Biochemist: The target is an HPr-rel-A system PqqD family peptide chaperone from Massilia, or possibly one domain of it: MEAGDTWYLRPGQHLQYHGWDDEYLVYNDLSGDTHLLGAPAIEILLALKPASATRQALMALLKAEFDIDDVELEEETDALLEQMKRLYLVDTIAC

The starting design is a 91-residue minibinder: HLHKKFRPTLIVTFKIHPEPDGGISVSETDNSITITANYDLSPEELEKVIELLADILRRLVKKKGRKLSKKRAKEIVELAFKWAKERVERQ

In silico complex, binder last:
């Protein structure tokens, strides 16, 4: 996964959200699925709502919001993006 | 400017499908709960389904290194069912 790769919300979906302290429930009307997500996943979705973002920009967003070291950040961001892609919430275009 | 604690990744997917014959089935994987159910359940039947799903959800979340209270698990399941029912009624 490259730093310059661009991520975006899968087009044509409308997401409904409800949040508690550390858990968020998200409904995707394109898939019909409902996802229970943690805060980092929600921050990614919210950041991608107005516009696409690079992998590097998403890592910077999470670094600014969460107490996490840089090595762990890279690993966790990549894992989140891959899982969200498998759920058809986000997708990527290679730089 | 307070940084949030970065907790283990949490992703659990509910796949809730209508079942016209009134049957109820529940299955689970490591990351998902699939439910087929008649959305016209009585309040008593719905409460039993909510309790079952909340127990399953708590077990899955625990396997992911997180802890979810019974109250919160029921709230989550109740909302997931509400959204699934609203989708069916719009179609």
């Amino acid at each position: 996964m490259e730093a310059g790769d661009t991520w975006y919300l899968r087009p044509g979906q409308h997401l409904q959200y409800h949040g508690w302290d550390d858990e968020y429930l998200v409904y995707n009307d394109l898939s019909g699925d409902t996802h229970l997500l943690g805060a980092p996943a929600i921050e990614i979705l919210l950041a991608l709502k107005p516009a696409s973002a690079t992998r590097q920009a998403l890592m910077a967003l999470l670094k600014a919001e969460f107490d996490i070291d840089d090595v762990e950040l890279e690993e966790e961001t990549d894992a989140l993006l891959e899982q969200m892609k498998r759920l058809y919430l986000v997708d990527t275009i290679a730089c | 400017h307070l940084h949030k604690k970065f907790r283990p990744t949490l992703i659990v997917t509910f796949k809730i499908h209508p079942e016209p014959d009134g049957g109820i089935s529940v299955s689970e994987t490591d990351n998902s709960i699939t439910i087929t159910a008649n959305y016209d359940l009585s309040p008593e039947e719905l409460e039993k389904v909510i309790e079952l799903l909340a127990d399953i959800l708590r077990r899955l979340v625990k396997k992911k290194g997180r802890k979810l209270s019974k109250k919160r698990a029921k709230e989550i399941v109740e909302l997931a069912f509400k959204w699934a029912k609203e989708r069916v009624e719009r179609q």

Where does it sit?

Structural biologist: All structures and binding effects here are computed, not measured. The binder's first strand pairs with the target strand at Thr34 and Leu36. Its N-terminal loop lies against target Pro40, Phe66 and Ile68, and its second helix covers the target sheet around Trp20, Leu25 and Tyr27.

Biochemist: Take Phe6→Asn with Ile11→Tyr. Binder Phe6 packs against target Pro40, Phe66, Ile68 and Glu76, and Ile11 against target Leu37, Gln83 and Leu87.

Structural biologist: This variant is predicted to bind worse than the start. Asn6 hydrogen-bonds to target Glu76 and Tyr11 to target Gln83, but the packing at position 6 and the Leu37 contact disappear. Polar bonds probably repay lost hydrophobic contact poorly, though either substitution could be responsible.

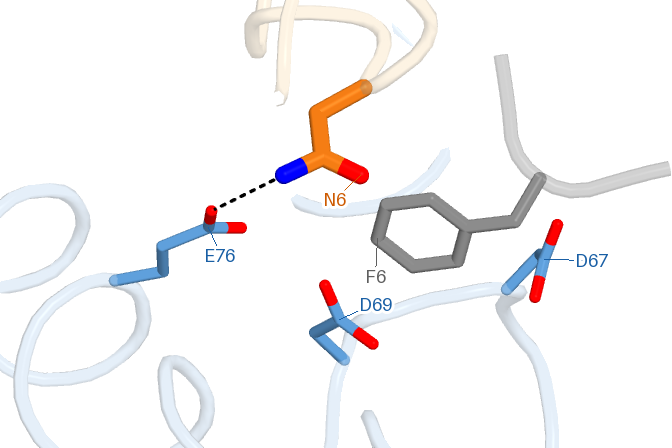
Phe6→Asn near target Asp67, Asp69 and Glu76, with the old binder overlaid on the new pose; old side chain gray, new orange, target residues blue. Only one of the repeated predictions is pictured each time, with dashes for its possible hydrogen bonds; only those that persist from model to model count as bonds in the text.

Biochemist: What about Thr13→His? This strand threonine touches target Asp33 and hydrogen-bonds to target His35.

Structural biologist: The modelled interface deteriorates sharply. His13 rests on target His35 and Leu87 without the hydrogen bond, and binder Lys15 loses its salt bridge to target Asp33. The ring likely disrupts a polar arrangement that suits a small hydroxyl side chain.

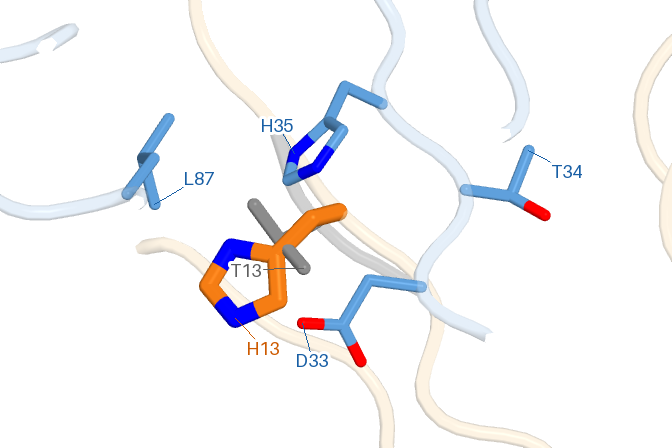
Thr13→His with target Asp33, Thr34, His35 and Leu87.

Biochemist: And Lys4→Phe with Phe6→Gly? Besides removing the Phe6 ring, that replaces a lysine that salt-bridges target Glu43, touches Phe66 and makes backbone hydrogen bonds with Glu65 and Asp67.

Structural biologist: The pair is expected to hurt. Phe4 takes over the target patch Phe6 occupied and adds Leu62, while Gly6 makes little contact. The salt bridge and those backbone bonds vanish, suggesting that filling the patch from position 4 costs the loop its anchoring.

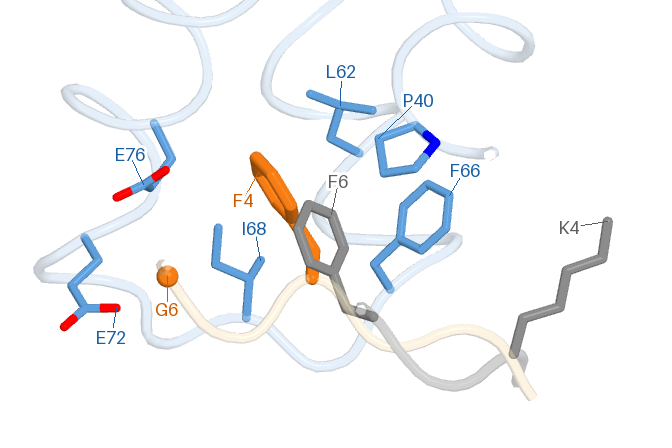
Lys4→Phe and Phe6→Gly near target Pro40, Phe66, Ile68 and Glu76, with the old binder overlaid on the new pose.

Biochemist: How does His3→Ser fare? This loop histidine hydrogen-bonds to the backbone of target Ala64 and lies against Phe66 and Asp67.

Structural biologist: Predicted binding is about the same, so the start remains the running best. Serine still touches target Phe66 and Asp67, and the lost hydrogen bond seems dispensable.

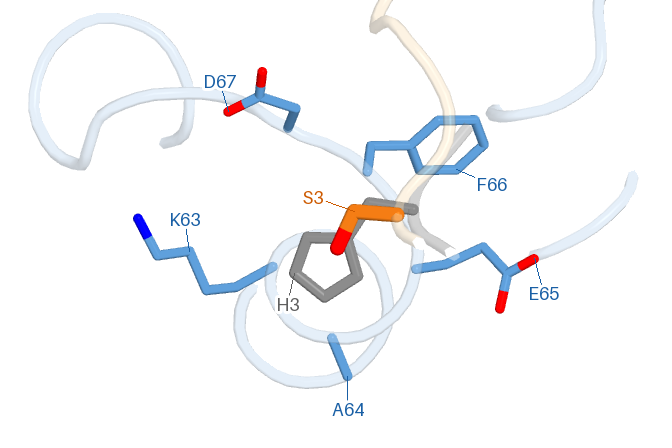
His3→Ser beside target Ala64, Phe66 and Asp67.

Biochemist: Consider Ile11→Met, at the strand position facing target Leu37, Gln83 and Leu87, with Arg66→Val, in a loop that only grazes target Asp22, Glu23 and Gly38.

Structural biologist: The modelled interface is no better or worse, and neither is kept. Met11 retains isoleucine's partners, while Val66 has no stable contact. Both could be neutral, or their effects could cancel.

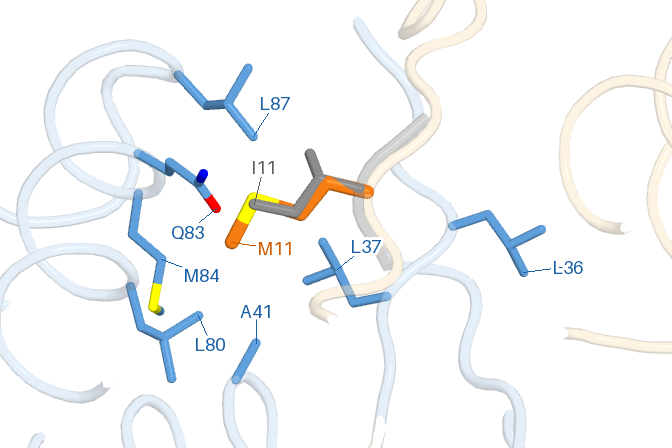
Ile11→Met among target Leu37, Gln83, Met84 and Leu87.

Biochemist: What of His3→Phe with Glu75→Asp? His3 bonds to the target Ala64 backbone, and Glu75, on the second helix, hydrogen-bonds to target Trp20.

Structural biologist: Little change is expected. Phe3 lies against target Ala64, Phe66 and Asp67, and the shorter Asp75 scarcely reaches Trp20. Apparently neither hydrogen bond is essential.

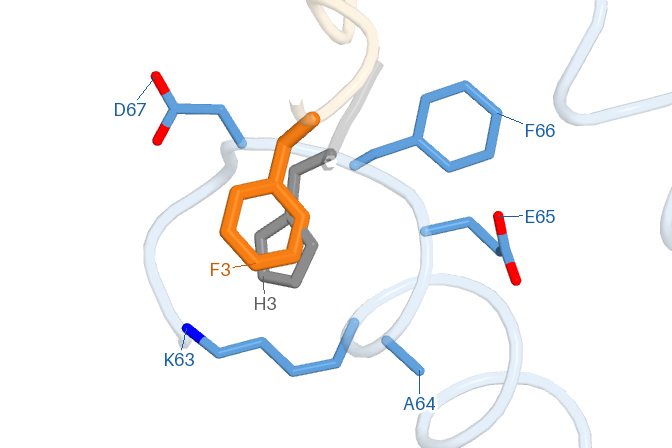
His3→Phe beside target Ala64, Phe66 and Asp67.

Biochemist: Phe14→Tyr adds a hydroxyl to a strand residue that touches target Leu25 and pairs through its backbone with Thr34.

Structural biologist: It is predicted to bind far worse. The backbone pairing survives, but the Leu25 contact goes, as does binder Arg72's salt bridge to target Glu23. The hydroxyl may be hard to accommodate in these nonpolar surroundings.

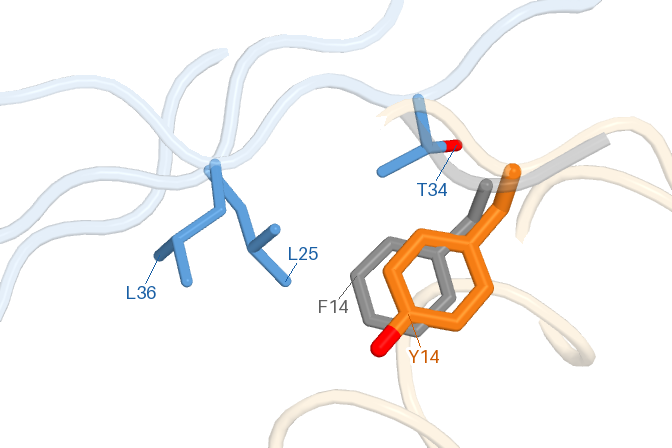
Phe14→Tyr with target Leu25, Thr34 and Leu36.

Biochemist: How about Leu68→Asn with Ala80→Leu? The loop leucine touches target Glu23, and the helix alanine touches target Thr34.

Structural biologist: Together they are expected to hurt. Asn68 has no lasting contact, Leu80 still meets only Thr34, and binder Ile76 loses target Leu36. The helix may sit differently, but the blame cannot be divided.

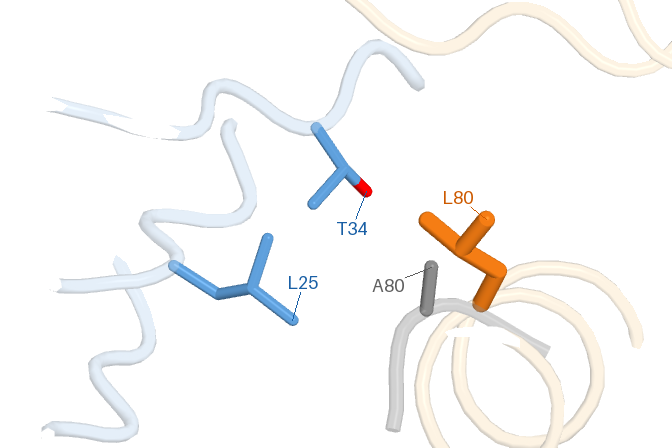
Ala80→Leu near target Leu25 and Thr34.

Biochemist: Lys15→Leu replaces the strand lysine that salt-bridges target Asp33. What happens?

Structural biologist: The modelled interface deteriorates. Leucine still touches Asp33 but cannot pair with its charge, which is the likely cost.

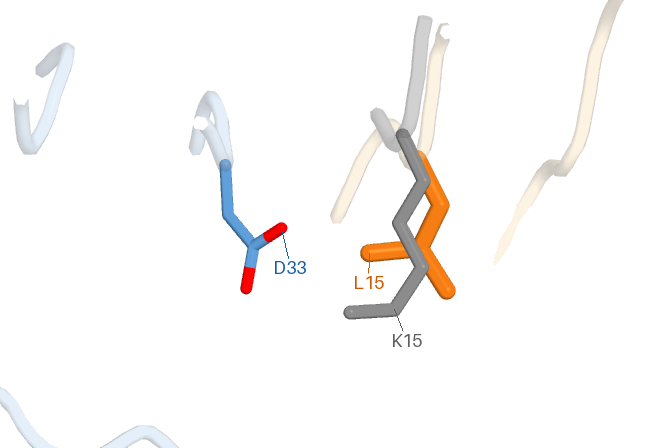
Lys15→Leu beside target Asp33.

Biochemist: Now Ile11→Leu with Glu75→Lys, changing the residue against target Leu37, Gln83 and Leu87 and the one bonded to target Trp20.

Structural biologist: Predicted binding is worse. Leu11 no longer reaches target Leu87, and Lys75 lies on Trp20 without hydrogen bonding. Either leucine's shape or the charge reversal could be responsible.

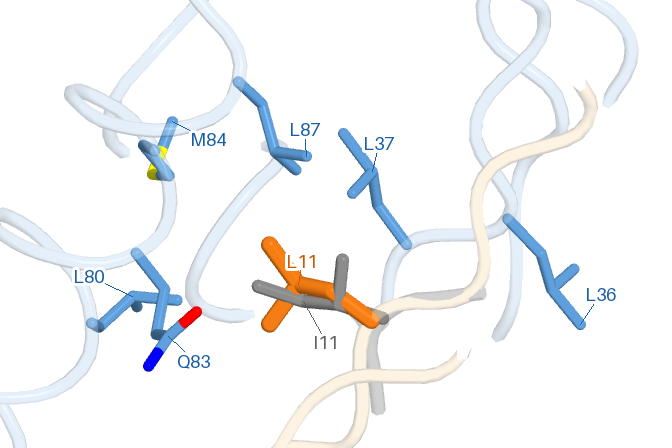
Ile11→Leu among target Leu37, Gln83 and Leu87.

Biochemist: And Trp83→Thr? This helix tryptophan spreads across target Gln16, Tyr17, His18, Leu25, Val26, Tyr27 and Thr34.

Structural biologist: That is expected to hurt. Thr83 reaches only Tyr27, and a new salt bridge from binder Arg87 to target Asp29 evidently does not compensate. This broad surface seems to need a large side chain.

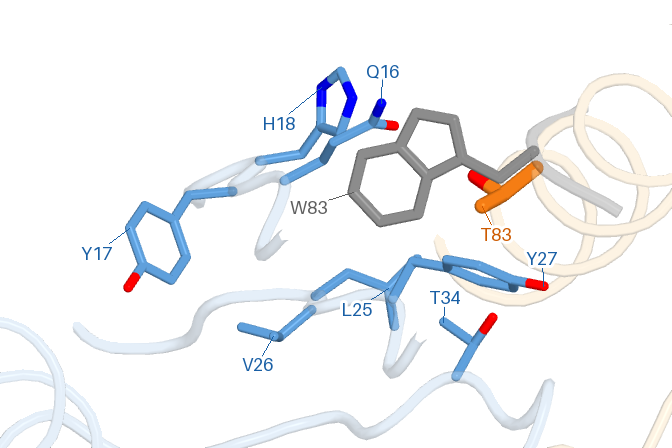
Trp83→Thr over target Gln16, His18, Leu25, Tyr27 and Thr34.

Biochemist: Ile76→Leu swaps isomers where the helix meets target Trp20, Leu25 and Leu36.

Structural biologist: The variant is predicted to bind worse. Leucine keeps the same partners, so its own contacts do not explain this. Binder Arg72 loses its salt bridge to target Glu23, perhaps because the different branching nudges the helix.

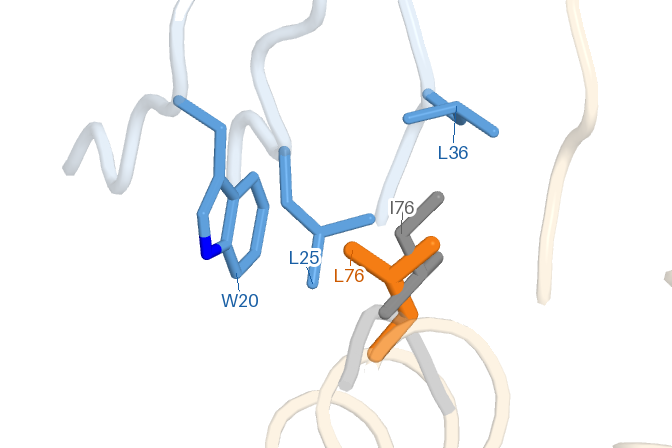
Ile76→Leu against target Trp20, Leu25 and Leu36.

Biochemist: What about Glu75→Arg with Ala80→Leu, the helix positions facing target Trp20 and Thr34?

Structural biologist: The modelled interface deteriorates badly. Arg75 makes no persistent contact, Leu80 stays on Thr34, and binder Ile76 again loses target Leu36. Both variants with a positive residue at 75 fare poorly, as do both with Leu80, but none isolates the cause.

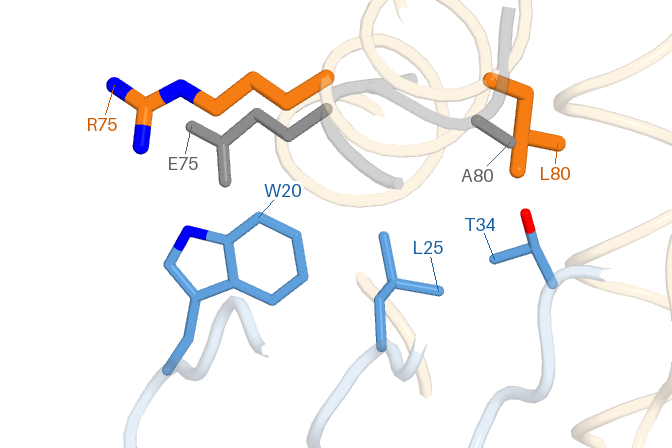
Ala80→Leu and Glu75→Arg with target Trp20, Leu25 and Thr34.

Biochemist: Take Leu2→Trp with Arg7→Ser in the N-terminal loop. Leu2 brushes target Glu65, and Arg7 salt-bridges target Asp22.

Structural biologist: Predicted binding hardly moves, leaving the start as the running best. Neither new residue holds on to the target. The Arg7 bridge appears expendable, although a new one from binder Arg66 to target Glu23 may offset its loss.

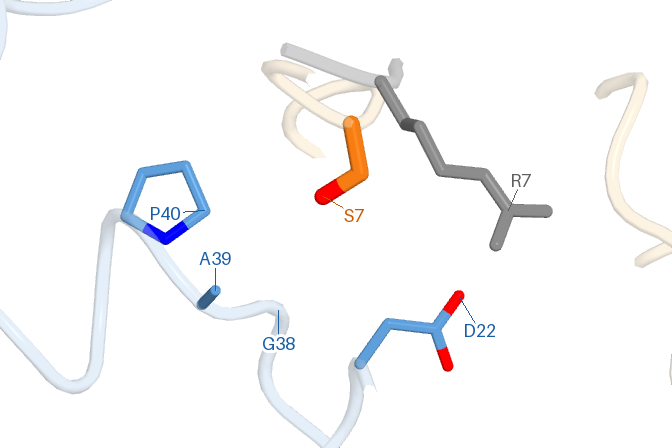
Arg7→Ser near target Asp22, Gly38 and Pro40.

Biochemist: How does Val12→Ile with Arg87→Tyr fare? Val12 touches target Leu36 and pairs with its backbone. Arg87, on the second helix, hydrogen-bonds to target Tyr27 and lies against it and Gly32.

Structural biologist: This variant is predicted to bind better and becomes the running best. Ile12 keeps the backbone pairing, though not the packing. Tyr87 covers target Tyr27, Ser31 and Gly32, while binder Arg90 now hydrogen-bonds to Tyr27. A flat ring plausibly suits that surface, but neither substitution can be credited alone.

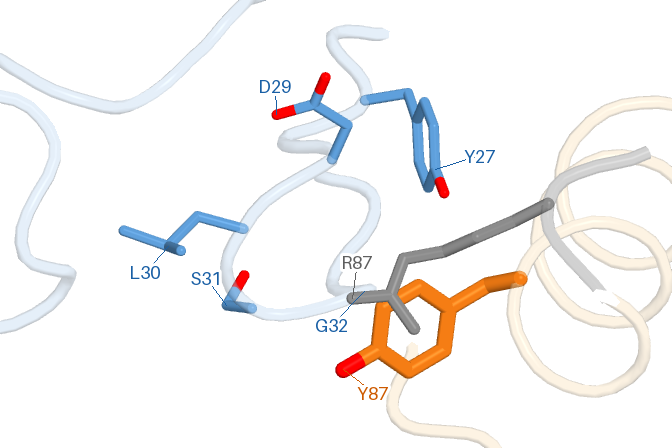
Arg87→Tyr against target Tyr27, Ser31 and Gly32.

Biochemist: On that new background, Glu75→Gly removes the side chain bonded to target Trp20.

Structural biologist: It is expected to hurt. Gly75 has no stable contact, and binder Arg66, Leu68 and Arg72 lose interactions with target Asp22 and Glu23. Since aspartate seems tolerated with hardly any Trp20 contact, the cause may be the lost charge or glycine loosening the helix.

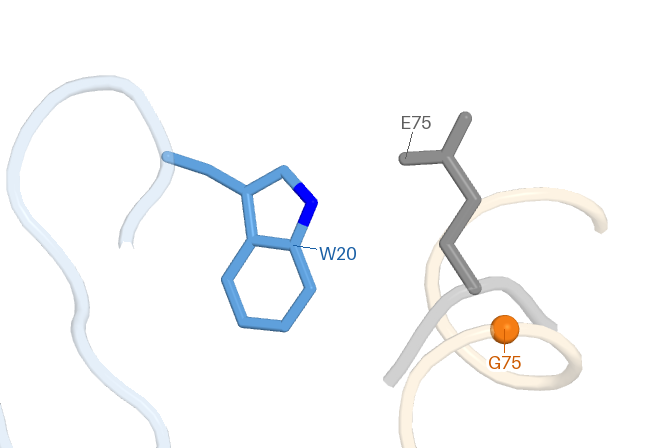
Glu75→Gly beside target Trp20.

Biochemist: And Lys4→Ala with Arg72→Ile? In the running best, Lys4 touches target Phe66 and makes backbone bonds with Glu65 and Asp67. Arg72 rests on target Trp20 and salt-bridges Glu23.

Structural biologist: The modelled interface deteriorates. Ala4 keeps those contacts and Ile72 stays on Trp20, but the salt bridge is gone. Removing positive charges beside acidic target loops is a plausible cause, with each substitution's share unknown.

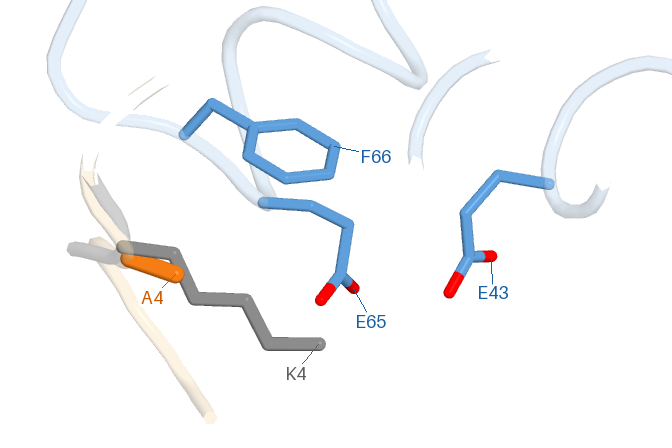
Lys4→Ala near target Glu43, Glu65 and Phe66.

Biochemist: Ala80→Phe puts a ring where alanine touches target Thr34.

Structural biologist: Predicted binding is essentially unchanged, and it is not kept. Phe80 still contacts only Thr34, with gains and losses elsewhere. Bulk alone therefore seems not to explain the Leu80 variants.

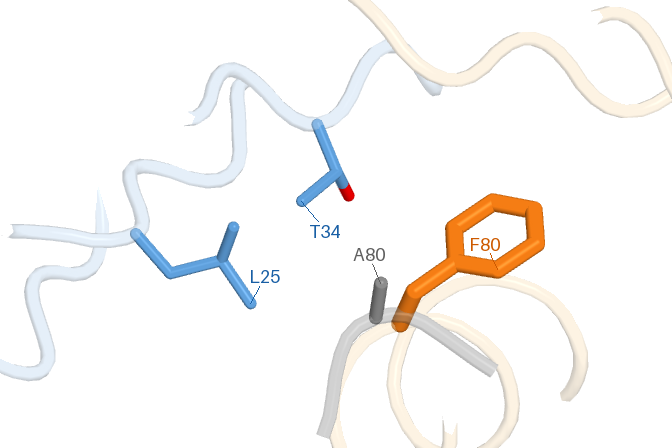
Ala80→Phe near target Leu25 and Thr34.

Biochemist: What about Ile11→Met by itself? In the running best, Ile11 touches target Leu37 and Gln83.

Structural biologist: The modelled interface improves, and the substitution is kept. Met11 also reaches target Met84 and Leu87, and binder Arg66 gains a salt bridge to target Asp22. The long, flexible side chain probably fits this hydrophobic patch better. Its earlier neutral result may reflect the accompanying Arg66→Val or the different background.

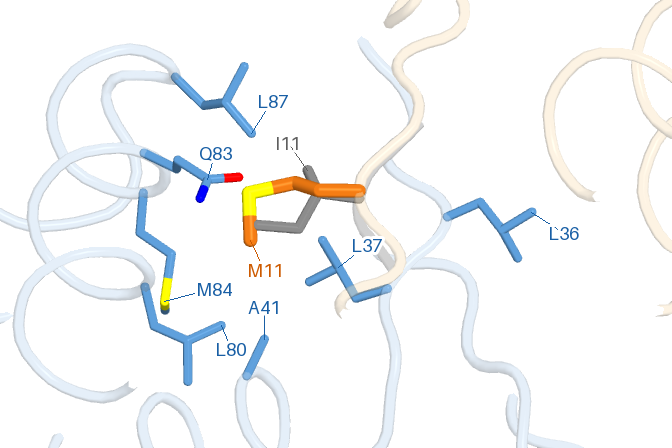
Ile11→Met among target Leu37, Gln83, Met84 and Leu87.

Biochemist: Which design is best overall?

Structural biologist: The one carrying Ile11→Met, Val12→Ile and Arg87→Tyr. It is predicted to bind better than the start, with a confidently modelled interface: HLHKKFRPTLMITFKIHPEPDGGISVSETDNSITITANYDLSPEELEKVIELLADILRRLVKKKGRKLSKKRAKEIVELAFKWAKEYVERQ

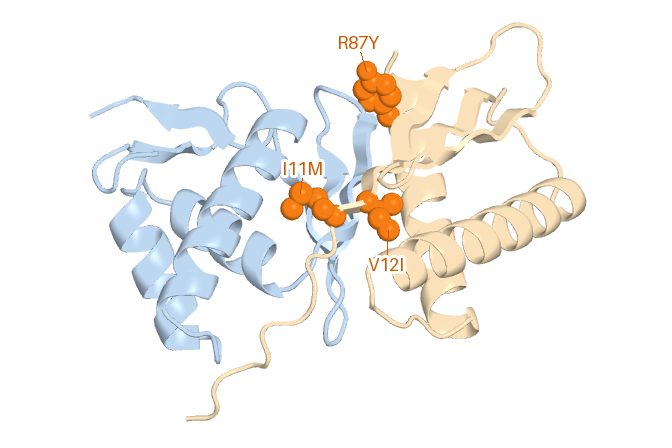
The final complex, with the target pale blue, the binder pale orange and side chains that differ from the start as orange spheres.

Biochemist: So what does this target want from a binder?

Structural biologist: The predictions favor a strand paired with target Thr34 and Leu36. Along it, they favor methionine at binder position 11 for the patch around target Met84, a small hydrogen-bonding threonine at 13 for target His35, phenylalanine at 14, and lysine at 15 for target Asp33.

On the helix, they favor Ile76 and the broad Trp83 over the target sheet, Tyr87 together with the strand's Ile12, and probably an acidic residue at 75. Variants changing several residues also suggest keeping binder Phe6 on the target's Phe66 patch, and Lys4 and Arg72 beside its acidic loops. Binder positions 2, 3 and 7 look tolerant.

The substitutions to avoid, by these predictions, are above all histidine at 13 and tyrosine at 14, then leucine at 15 or 76, threonine at 83 and glycine at 75. Positive charge at 75 and leucine at 80 are suspect, though neither appears alone.